Changing a minibinder against a Dethiobacter GGDEF domain-containing protein

The target, a GGDEF domain-containing protein from Dethiobacter, or possibly one domain of it: MIINLPLTEYVSFSFQELLELELKRAYRGKQPFSLTLLSFPSGTQADRSLLVLQETLRDTDTVFRHSEASFLVFMPMTNKEGLEIVVERLKQSLVSRDYLDDNALGTEFKAISVTYPEDGDSKNVLLKRLEEKAKNI

The starting binder, 71 residues long: SLEPVLIIFALLMKYVRYGAFEDDEEAREWFEKLRAFALRKAKSEEERREIREEMEELRKELEELLEELNQ

The predicted pose of the binder on its target:
Amino acid sequence: MIINLPLTEYVSFSFQELLELELKRAYRGKQPFSLTLLSFPSGTQADRSLLVLQETLRDTDTVFRHSEASFLVFMPMTNKEGLEIVVERLKQSLVSRDYLDDNALGTEFKAISVTYPEDGDSKNVLLKRLEEKAKNI
Amino acid sequence: SLEPVLIIFALLMKYVRYGAFEDDEEAREWFEKLRAFALRKAKSEEERREIREEMEELRKELEELLEELNQ
């Protein structure tokens, strides 16, 4: 499901509440989940990517608009290996449809991820780790 | 505007269908948080009234789904 809203407050609300729910669910079921920040060079390229994201991601995955040019992607029941497969599929689909500049070899499309429980076992730890990874680029 | 509320409500309904909530009360709590958030973001009393009216209709939809899934 894609949450593409212009109001960041509603996006933040829904993302926070979903993350809390899935942390409880993942803890009970001892299941991993992954959270990915996808960053595009521009809002135009981010907007052009939405159909590809919808076609590539599973029905259980949820996409939240994070900024003009970025999305937060929530992937339940997805470990680091599964995450890498999904990210690679996204890259291939975007390139094949000319949604990314072919000359932007790894610098115009960025995916930064954390995985429960490997990268943390609480909302605050996971989000802090994601923020730290985003700043170190 | 009611559009952001309707989109977030659709997410709630999807998660109810997936059985993501531990029980019906957890789903109702999520709904009430959405309602409270939307009312806080209203810019006028007229908008708050519209939100209250719409949220009552949405609550009926949630309760109907919960009843359906408990059969």
């Amino acid at each position: 499901m894609i949450i593409n809203l212009p109001l960041t407050e509603y996006v933040s609300f829904s993302f926070q509440e979903l993350l809390e729910l899935e942390l409880k669910r993942a803890y009970r079921g001892k299941q991993p989940f992954s959270l990915t920040l996808l960053s595009f060079p521009s809002g135009t390229q981010a907007d052009r990517s939405l159909l590809v994201l919808q076609e590539t991601l599973r029905d259980t995955d949820t996409v939240f608009r994070h900024s003009e040019a970025s999305f937060l992607v929530f992937m339940p029941m997805t470990n680091k290996e599964g995450l890498e497969i999904v990210v690679e599929r996204l890259k291939q689909s975007l390139v094949s449809r000319d949604y990314l500049d072919d000359n932007a070899l790894g610098t115009e499309f960025k995916a930064i991820s954390v995985t429960y429980p490997e990268d943390g076992d609480s909302k605050n730890v996971l989000l802090k780790r994601l923020e730290e990874k985003a700043k170190n680029i | 505007s009611l559009e952001p509320v309707l989109i977030i409500f659709a997410l709630l309904m999807k998660y109810v269908r997936y059985g993501a909530f531990e029980d019906d009360e957890e789903a109702r709590e999520w709904f009430e948080k959405l309602r409270a958030f939307a009312l806080r973001k209203a810019k006028s009393e007229e908008e708050r009234r519209e939100i209250r009216e719409e949220m009552e209709e949405l609550r009926k939809e949630l309760e109907e789904l919960l009843e359906e899934l408990n059969q």

The binder's first two helices and their connecting loop cover a target surface that includes Tyr10, Phe13, Leu18 and Leu21, along with charged residues such as Glu17, Glu22 and Arg25. Every structure and binding effect described here is computed, and none is measured. Each step changes the incumbent, the best binder so far.

1. What does p.Ala20Asp/p.Lys33His do? The binder's loop residue Ala20 rests on target Arg25, while Lys33 lies on target Phe13 and pairs with Glu17. Result: The design ranks far lower, and no reliable complex is predicted. A crowded loop or a lost salt bridge could be responsible.

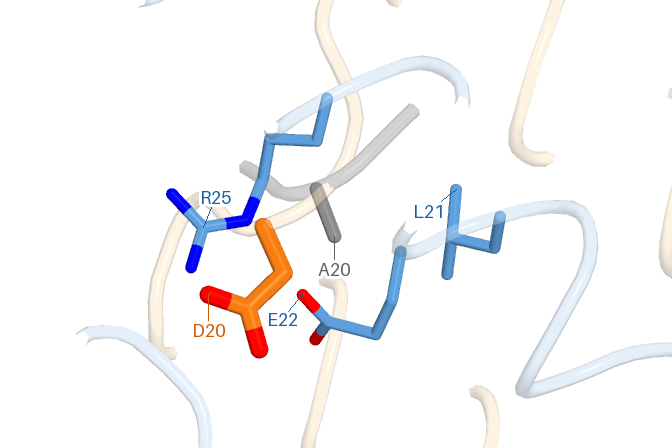
Position 20 in p.Ala20Asp beside target Leu21, Glu22 and Arg25, with the old side chain gray, the new one orange and the target's residues blue. The close-ups each come from a single predicted structure, whose polar contacts are dashed; the text goes by what most predictions agree on, which may be fewer bonds.

2. How does p.Lys14Gln/p.Tyr18Phe fare? In the first helix, Lys14 touches target Met1 and hydrogen-bonds to the Asp59 backbone; Tyr18 meets target Thr60. Result: It ranks worse. Gln14 keeps both contacts and Phe18 adds target Asp59, so the contacts leave the decline unexplained.

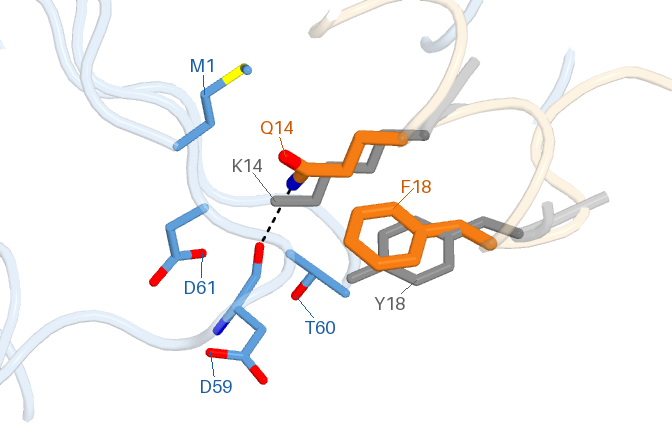
The changes p.Lys14Gln/p.Tyr18Phe with target Met1, Asp59, Thr60 and Asp61.

3. What follows from p.Leu11Pro? Leu11, midway along the first helix, lies against target Met1 and Ile3. Result: The ranking falls far lower, with no dependable placement of the binder. Proline lacks the backbone NH a helix needs and probably distorts this one.

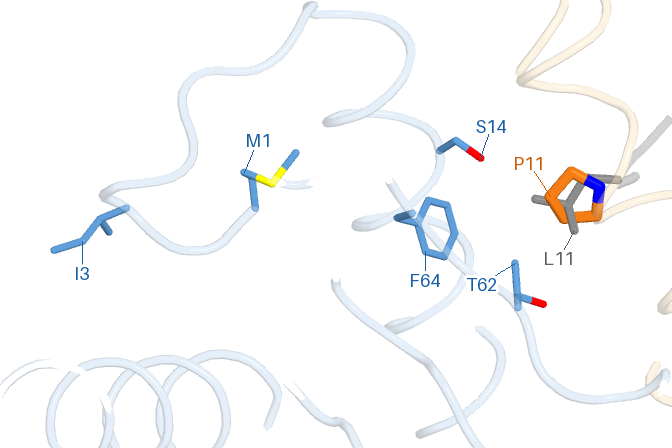
The change p.Leu11Pro near target Met1, Ile3, Ser14, Thr62 and Phe64.

4. Does an isomer matter, as in p.Ile8Leu? Ile8, in the first helix, contacts target Tyr10, Phe13 and Ser14. Result: The variant ranks lower. Leu8 trades target Phe13 for Ile3, suggesting that a branch farther from the backbone fits this spot less well.

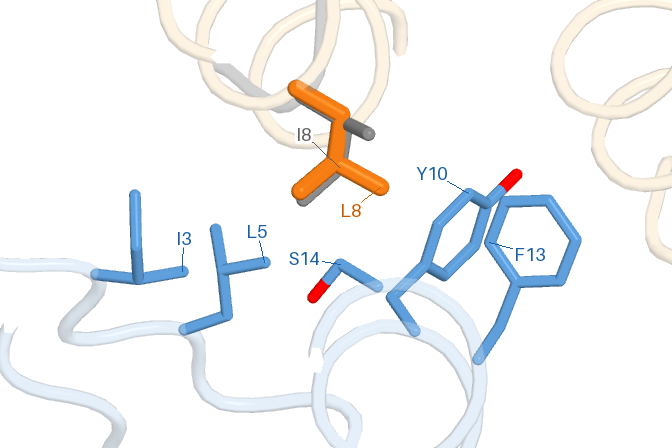
The change p.Ile8Leu among target Ile3, Leu5, Tyr10, Phe13 and Ser14.

5. What about p.Phe37Lys? Phe37, in the second helix, covers target Glu9, Tyr10 and Phe13. Result: This change is expected to reduce affinity greatly. Lys37 still reaches the two target rings but loses Glu9 despite their opposite charges. A flexible chain likely cannot replace a broad aromatic face.

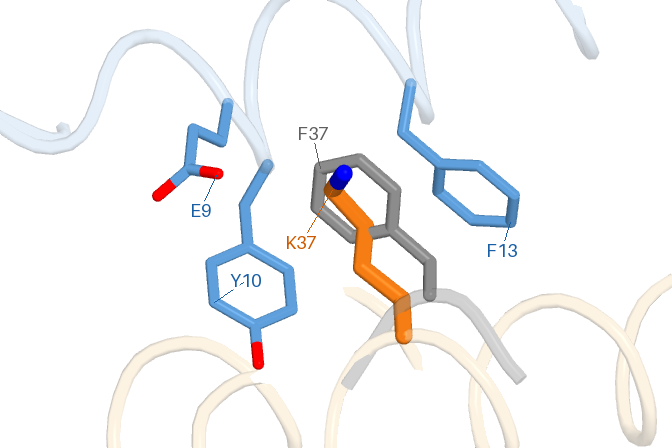
The change p.Phe37Lys beside target Glu9, Tyr10 and Phe13.

6. Where does p.Pro4Arg/p.Glu26Met land? Pro4, early in the first helix, sits on target Tyr10; Glu26, in the second, forms a salt bridge with target Lys24. Result: It ranks lower than the incumbent. Arg4 keeps target Tyr10 and adds Leu5, while Met26 only grazes target Leu21. The lost charge pair may matter, but neither change is tested alone.

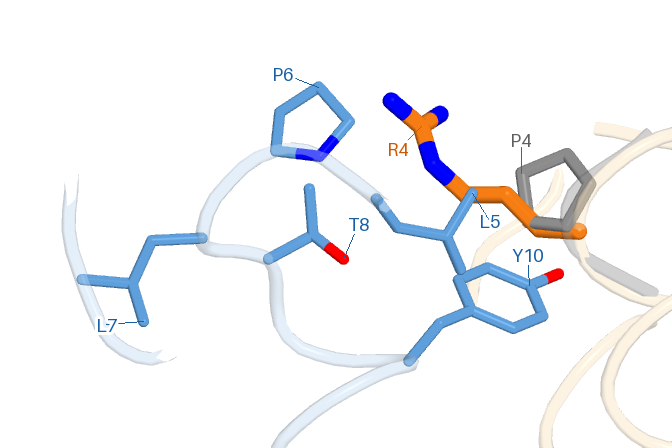
The change p.Pro4Arg near target Leu5, Pro6, Leu7, Thr8 and Tyr10.

7. What happens with p.Trp30Asp? Trp30, in the second helix, leans on target Glu17. Result: The design ranks much worse and yields no trustworthy complex. Aspartate removes a large packing surface and probably brings negative charge close to that glutamate.

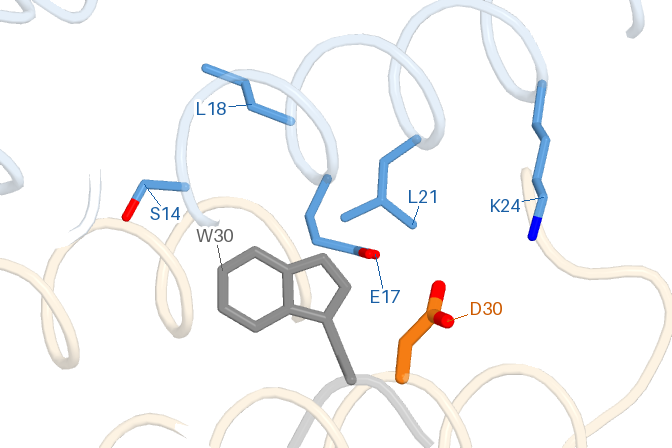
The change p.Trp30Asp near target Ser14, Glu17, Leu18, Leu21 and Lys24.

8. How does the loop take p.Ala20Glu? Ala20 touches target Arg25. Result: This variant ranks far lower, and its binding position is uncertain. Although an acid could pair with arginine, the loop may lack room for one, which would also fit step 1.

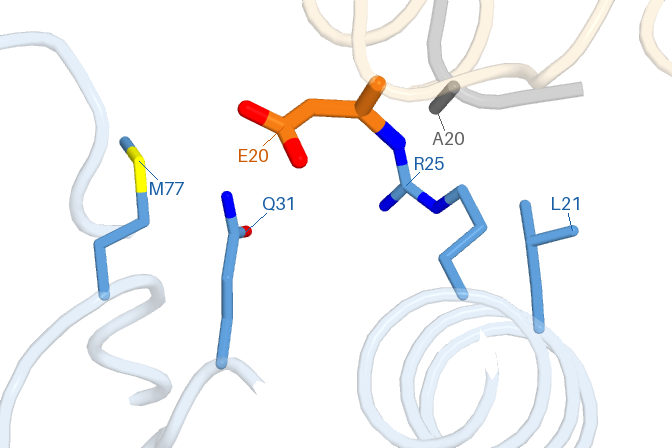
The change p.Ala20Glu near target Leu21, Arg25, Gln31 and Met77.

9. What comes of p.Tyr15Leu/p.Phe21Leu? Tyr15, in the first helix, spans target Leu18, Leu21 and Glu22; the loop's Phe21 meets target Leu21. Result: Together they are expected to reduce affinity. Binder position 21 keeps its partner, but Leu15 reaches only target Leu18. Reduced coverage is a plausible cause, though the two changes cannot be separated.

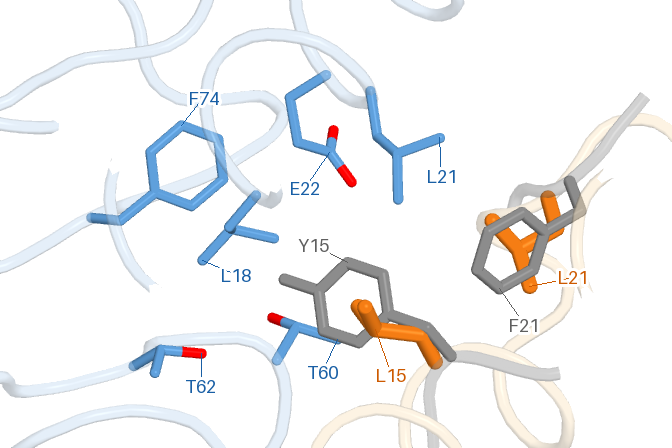
The changes p.Tyr15Leu/p.Phe21Leu with target Leu18, Leu21, Glu22, Thr60, Thr62 and Phe74.

10. What is the effect of p.Ile8Gln/p.Tyr18Glu? Ile8 contacts target Tyr10, Phe13 and Ser14, and Tyr18 touches target Thr60. Result: The pair ranks far worse, with no reliable binding arrangement. Gln8 may be too polar for its aromatic neighbours, and Glu18 may be repelled by target Glu22 and Asp59.

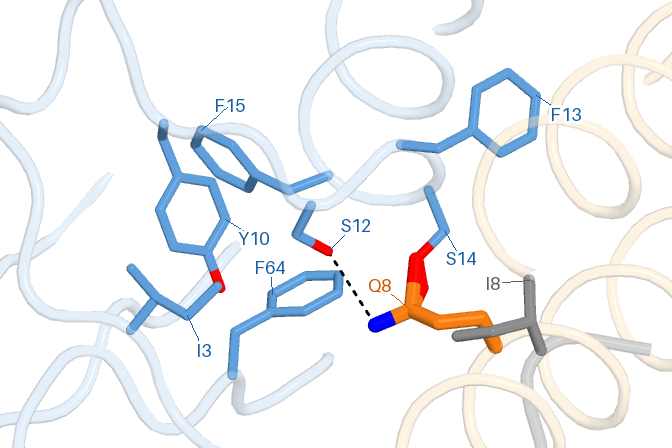
The change p.Ile8Gln near target Ile3, Tyr10, Ser12, Phe13, Ser14, Phe15 and Phe64.

11. What does the charge reversal p.Lys60Glu do? Lys60, in the third helix, has no lasting contact with the target. Result: The ranking is essentially unchanged, and the incumbent stays. Glu60 also finds no steady partner, which probably explains the indifference.

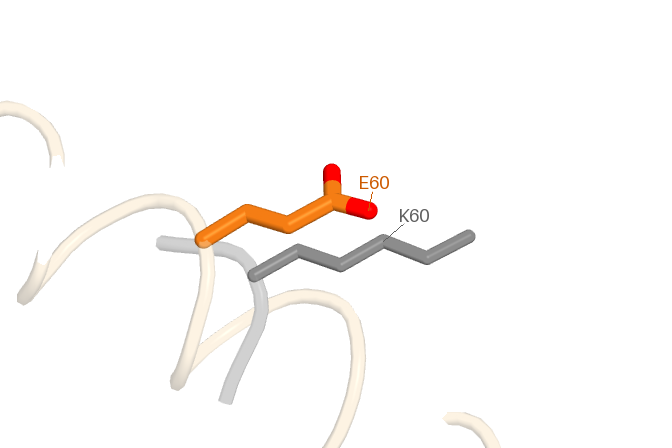
The change p.Lys60Glu, with no target residue near enough to draw.

12. How does p.Tyr18Arg/p.Leu34Phe compare? Tyr18 rests on target Thr60, and Leu34, in the second helix, on target Phe13. Result: It ranks higher and becomes the incumbent, carrying both changes forward. Arg18 keeps target Thr60 and forms a salt bridge with Glu22, despite the like charge of target Arg25 nearby. Phe34 reaches both target Tyr10 and Phe13. The charge pair, the wider aromatic packing or both may account for the gain.

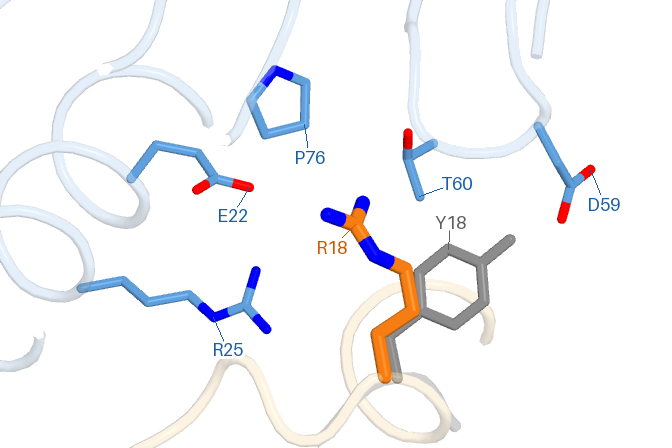
The change p.Tyr18Arg with target Glu22, Arg25, Asp59, Thr60 and Pro76.

13. What happens with p.Leu11Ile/p.Ala20Tyr? In the new incumbent, Leu11 touches target Met1 and Ala20 touches target Arg25. Result: The design ranks much lower. Ile11 shifts to target Leu18, and Tyr20 merely brushes target Leu21, Glu22, Arg25 and Phe74. A third larger residue at position 20 again suggests limited room, though Ile11 may share the blame.

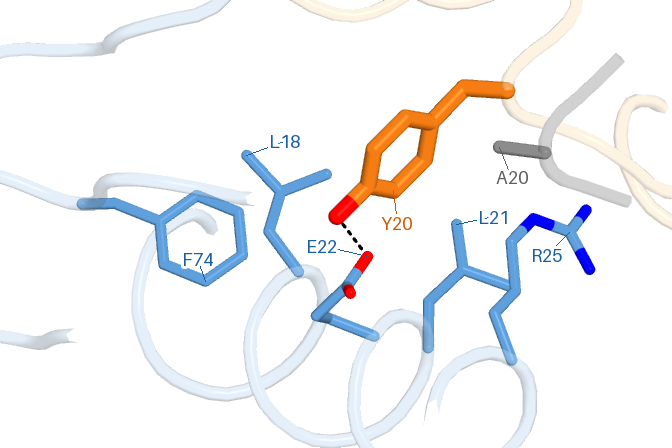
The change p.Ala20Tyr near target Leu18, Leu21, Glu22, Arg25 and Phe74.

14. How much does p.Val5Ser matter? Val5, in the first helix, makes only light contact with target Tyr10. Result: A large reduction in affinity is expected. Ser5 keeps that light contact, and binder Lys33 loses its packing against target Glu17. These small differences do not explain so large a drop.

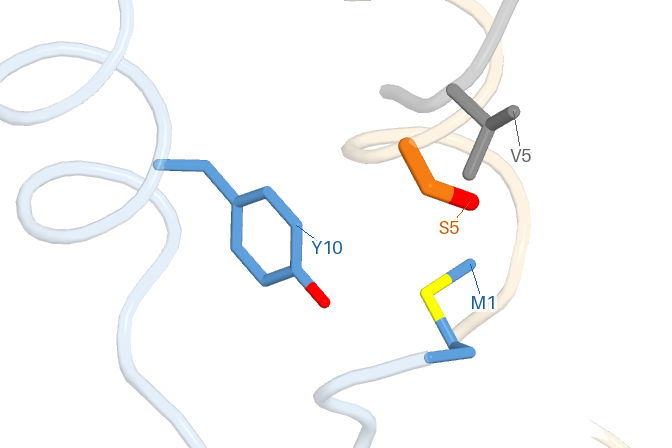
The change p.Val5Ser with target Met1 and Tyr10.

15. What does p.Ile8Val bring? Ile8 now lies against target Tyr10 and Ser14. Result: The change is expected to enhance affinity and joins the incumbent. Val8 keeps both contacts, binder Leu11 gains target Ile3 and Leu18, and binder Tyr15 hydrogen-bonds to target Thr62, although a few other first-helix contacts lapse. A smaller side chain that still branches next to the backbone may let the helix settle better, consistent with the leucine and glutamine outcomes.

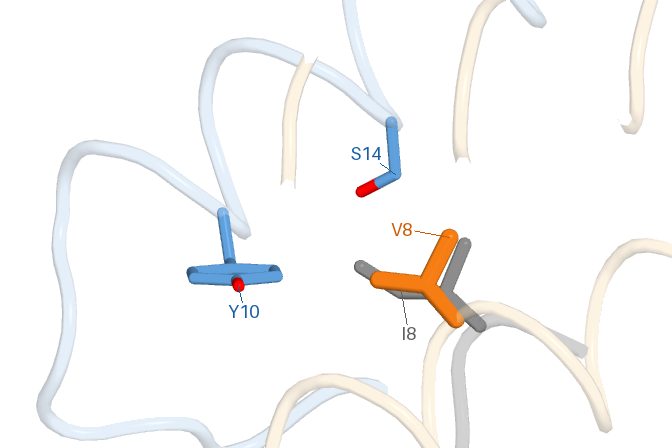
The change p.Ile8Val beside target Tyr10 and Ser14.

16. Where does p.Val5Ile/p.Arg18Gly rank? Val5 contacts target Tyr10; Arg18 pairs with target Glu22, lies on Thr60 and hydrogen-bonds to its backbone. Result: It ranks worse. Ile5 keeps its partner, while Gly18 loses all those interactions and only skims target Arg25. That loss, with glycine's poor helix propensity, is a likely cause, though Ile5 is not tested alone.

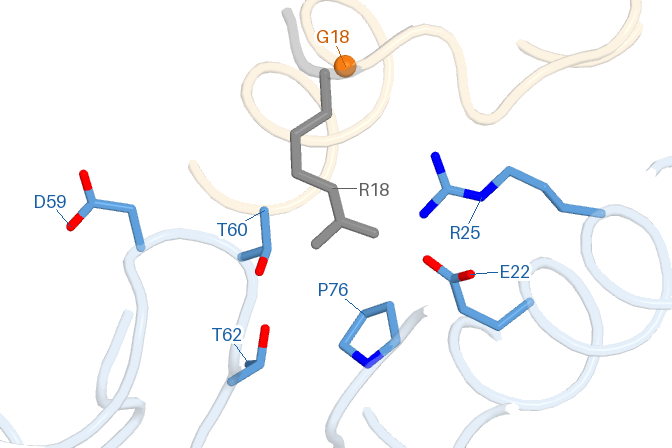
The change p.Arg18Gly near target Glu22, Arg25, Asp59, Thr60, Thr62 and Pro76.

17. What follows from p.Phe37Ala? Phe37 covers target Glu9, Tyr10 and Phe13. Result: The variant ranks far lower. Ala37 reaches only target Phe13. As with lysine, the missing ring probably leaves this patch poorly covered.

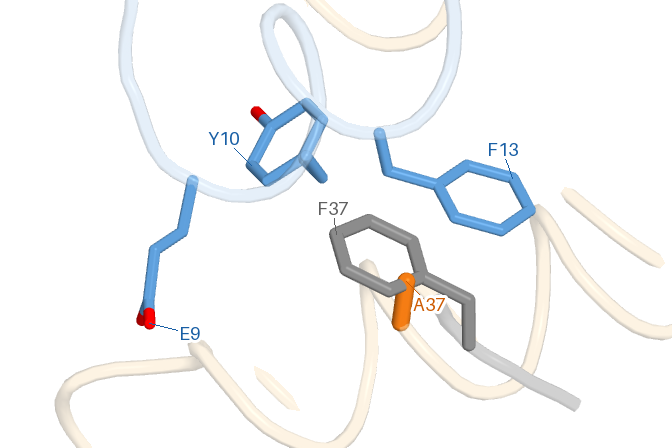
The change p.Phe37Ala beside target Glu9, Tyr10 and Phe13.

The best design comes from step 15 and carries p.Ile8Val/p.Tyr18Arg/p.Leu34Phe. It ranks far higher than the start, and its interface is predicted with confidence.

Its sequence: SLEPVLIVFALLMKYVRRGAFEDDEEAREWFEKFRAFALRKAKSEEERREIREEMEELRKELEELLEELNQ

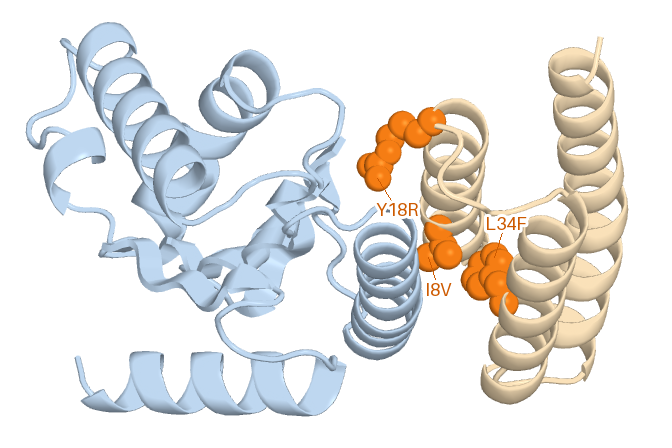
The whole final complex, with the target pale blue, the binder pale orange and the side chains that differ from the start as orange spheres.

What does this target want from a binder? The predictions favor hydrophobic cover for target Tyr10 and Phe13: a phenylalanine at binder position 37, a compact valine at 8 and a valine rather than serine at 5. They also favor Phe34 and Arg18, tested as a pair, with the arginine meeting target Glu22 and Thr60. Toward target Leu18 and Leu21, the favored binder keeps Leu11, Tyr15, Phe21 and Trp30. Its Glu26, Lys33 and Lys41 pair with target Lys24, Glu17 and Glu9, though their separate contributions are untested.

The predictions argue against proline at binder position 11, aspartate at 30, leucine at 8, lysine or alanine at 37, and enlarging Ala20. Binder position 60, away from the interface, tolerates a charge reversal.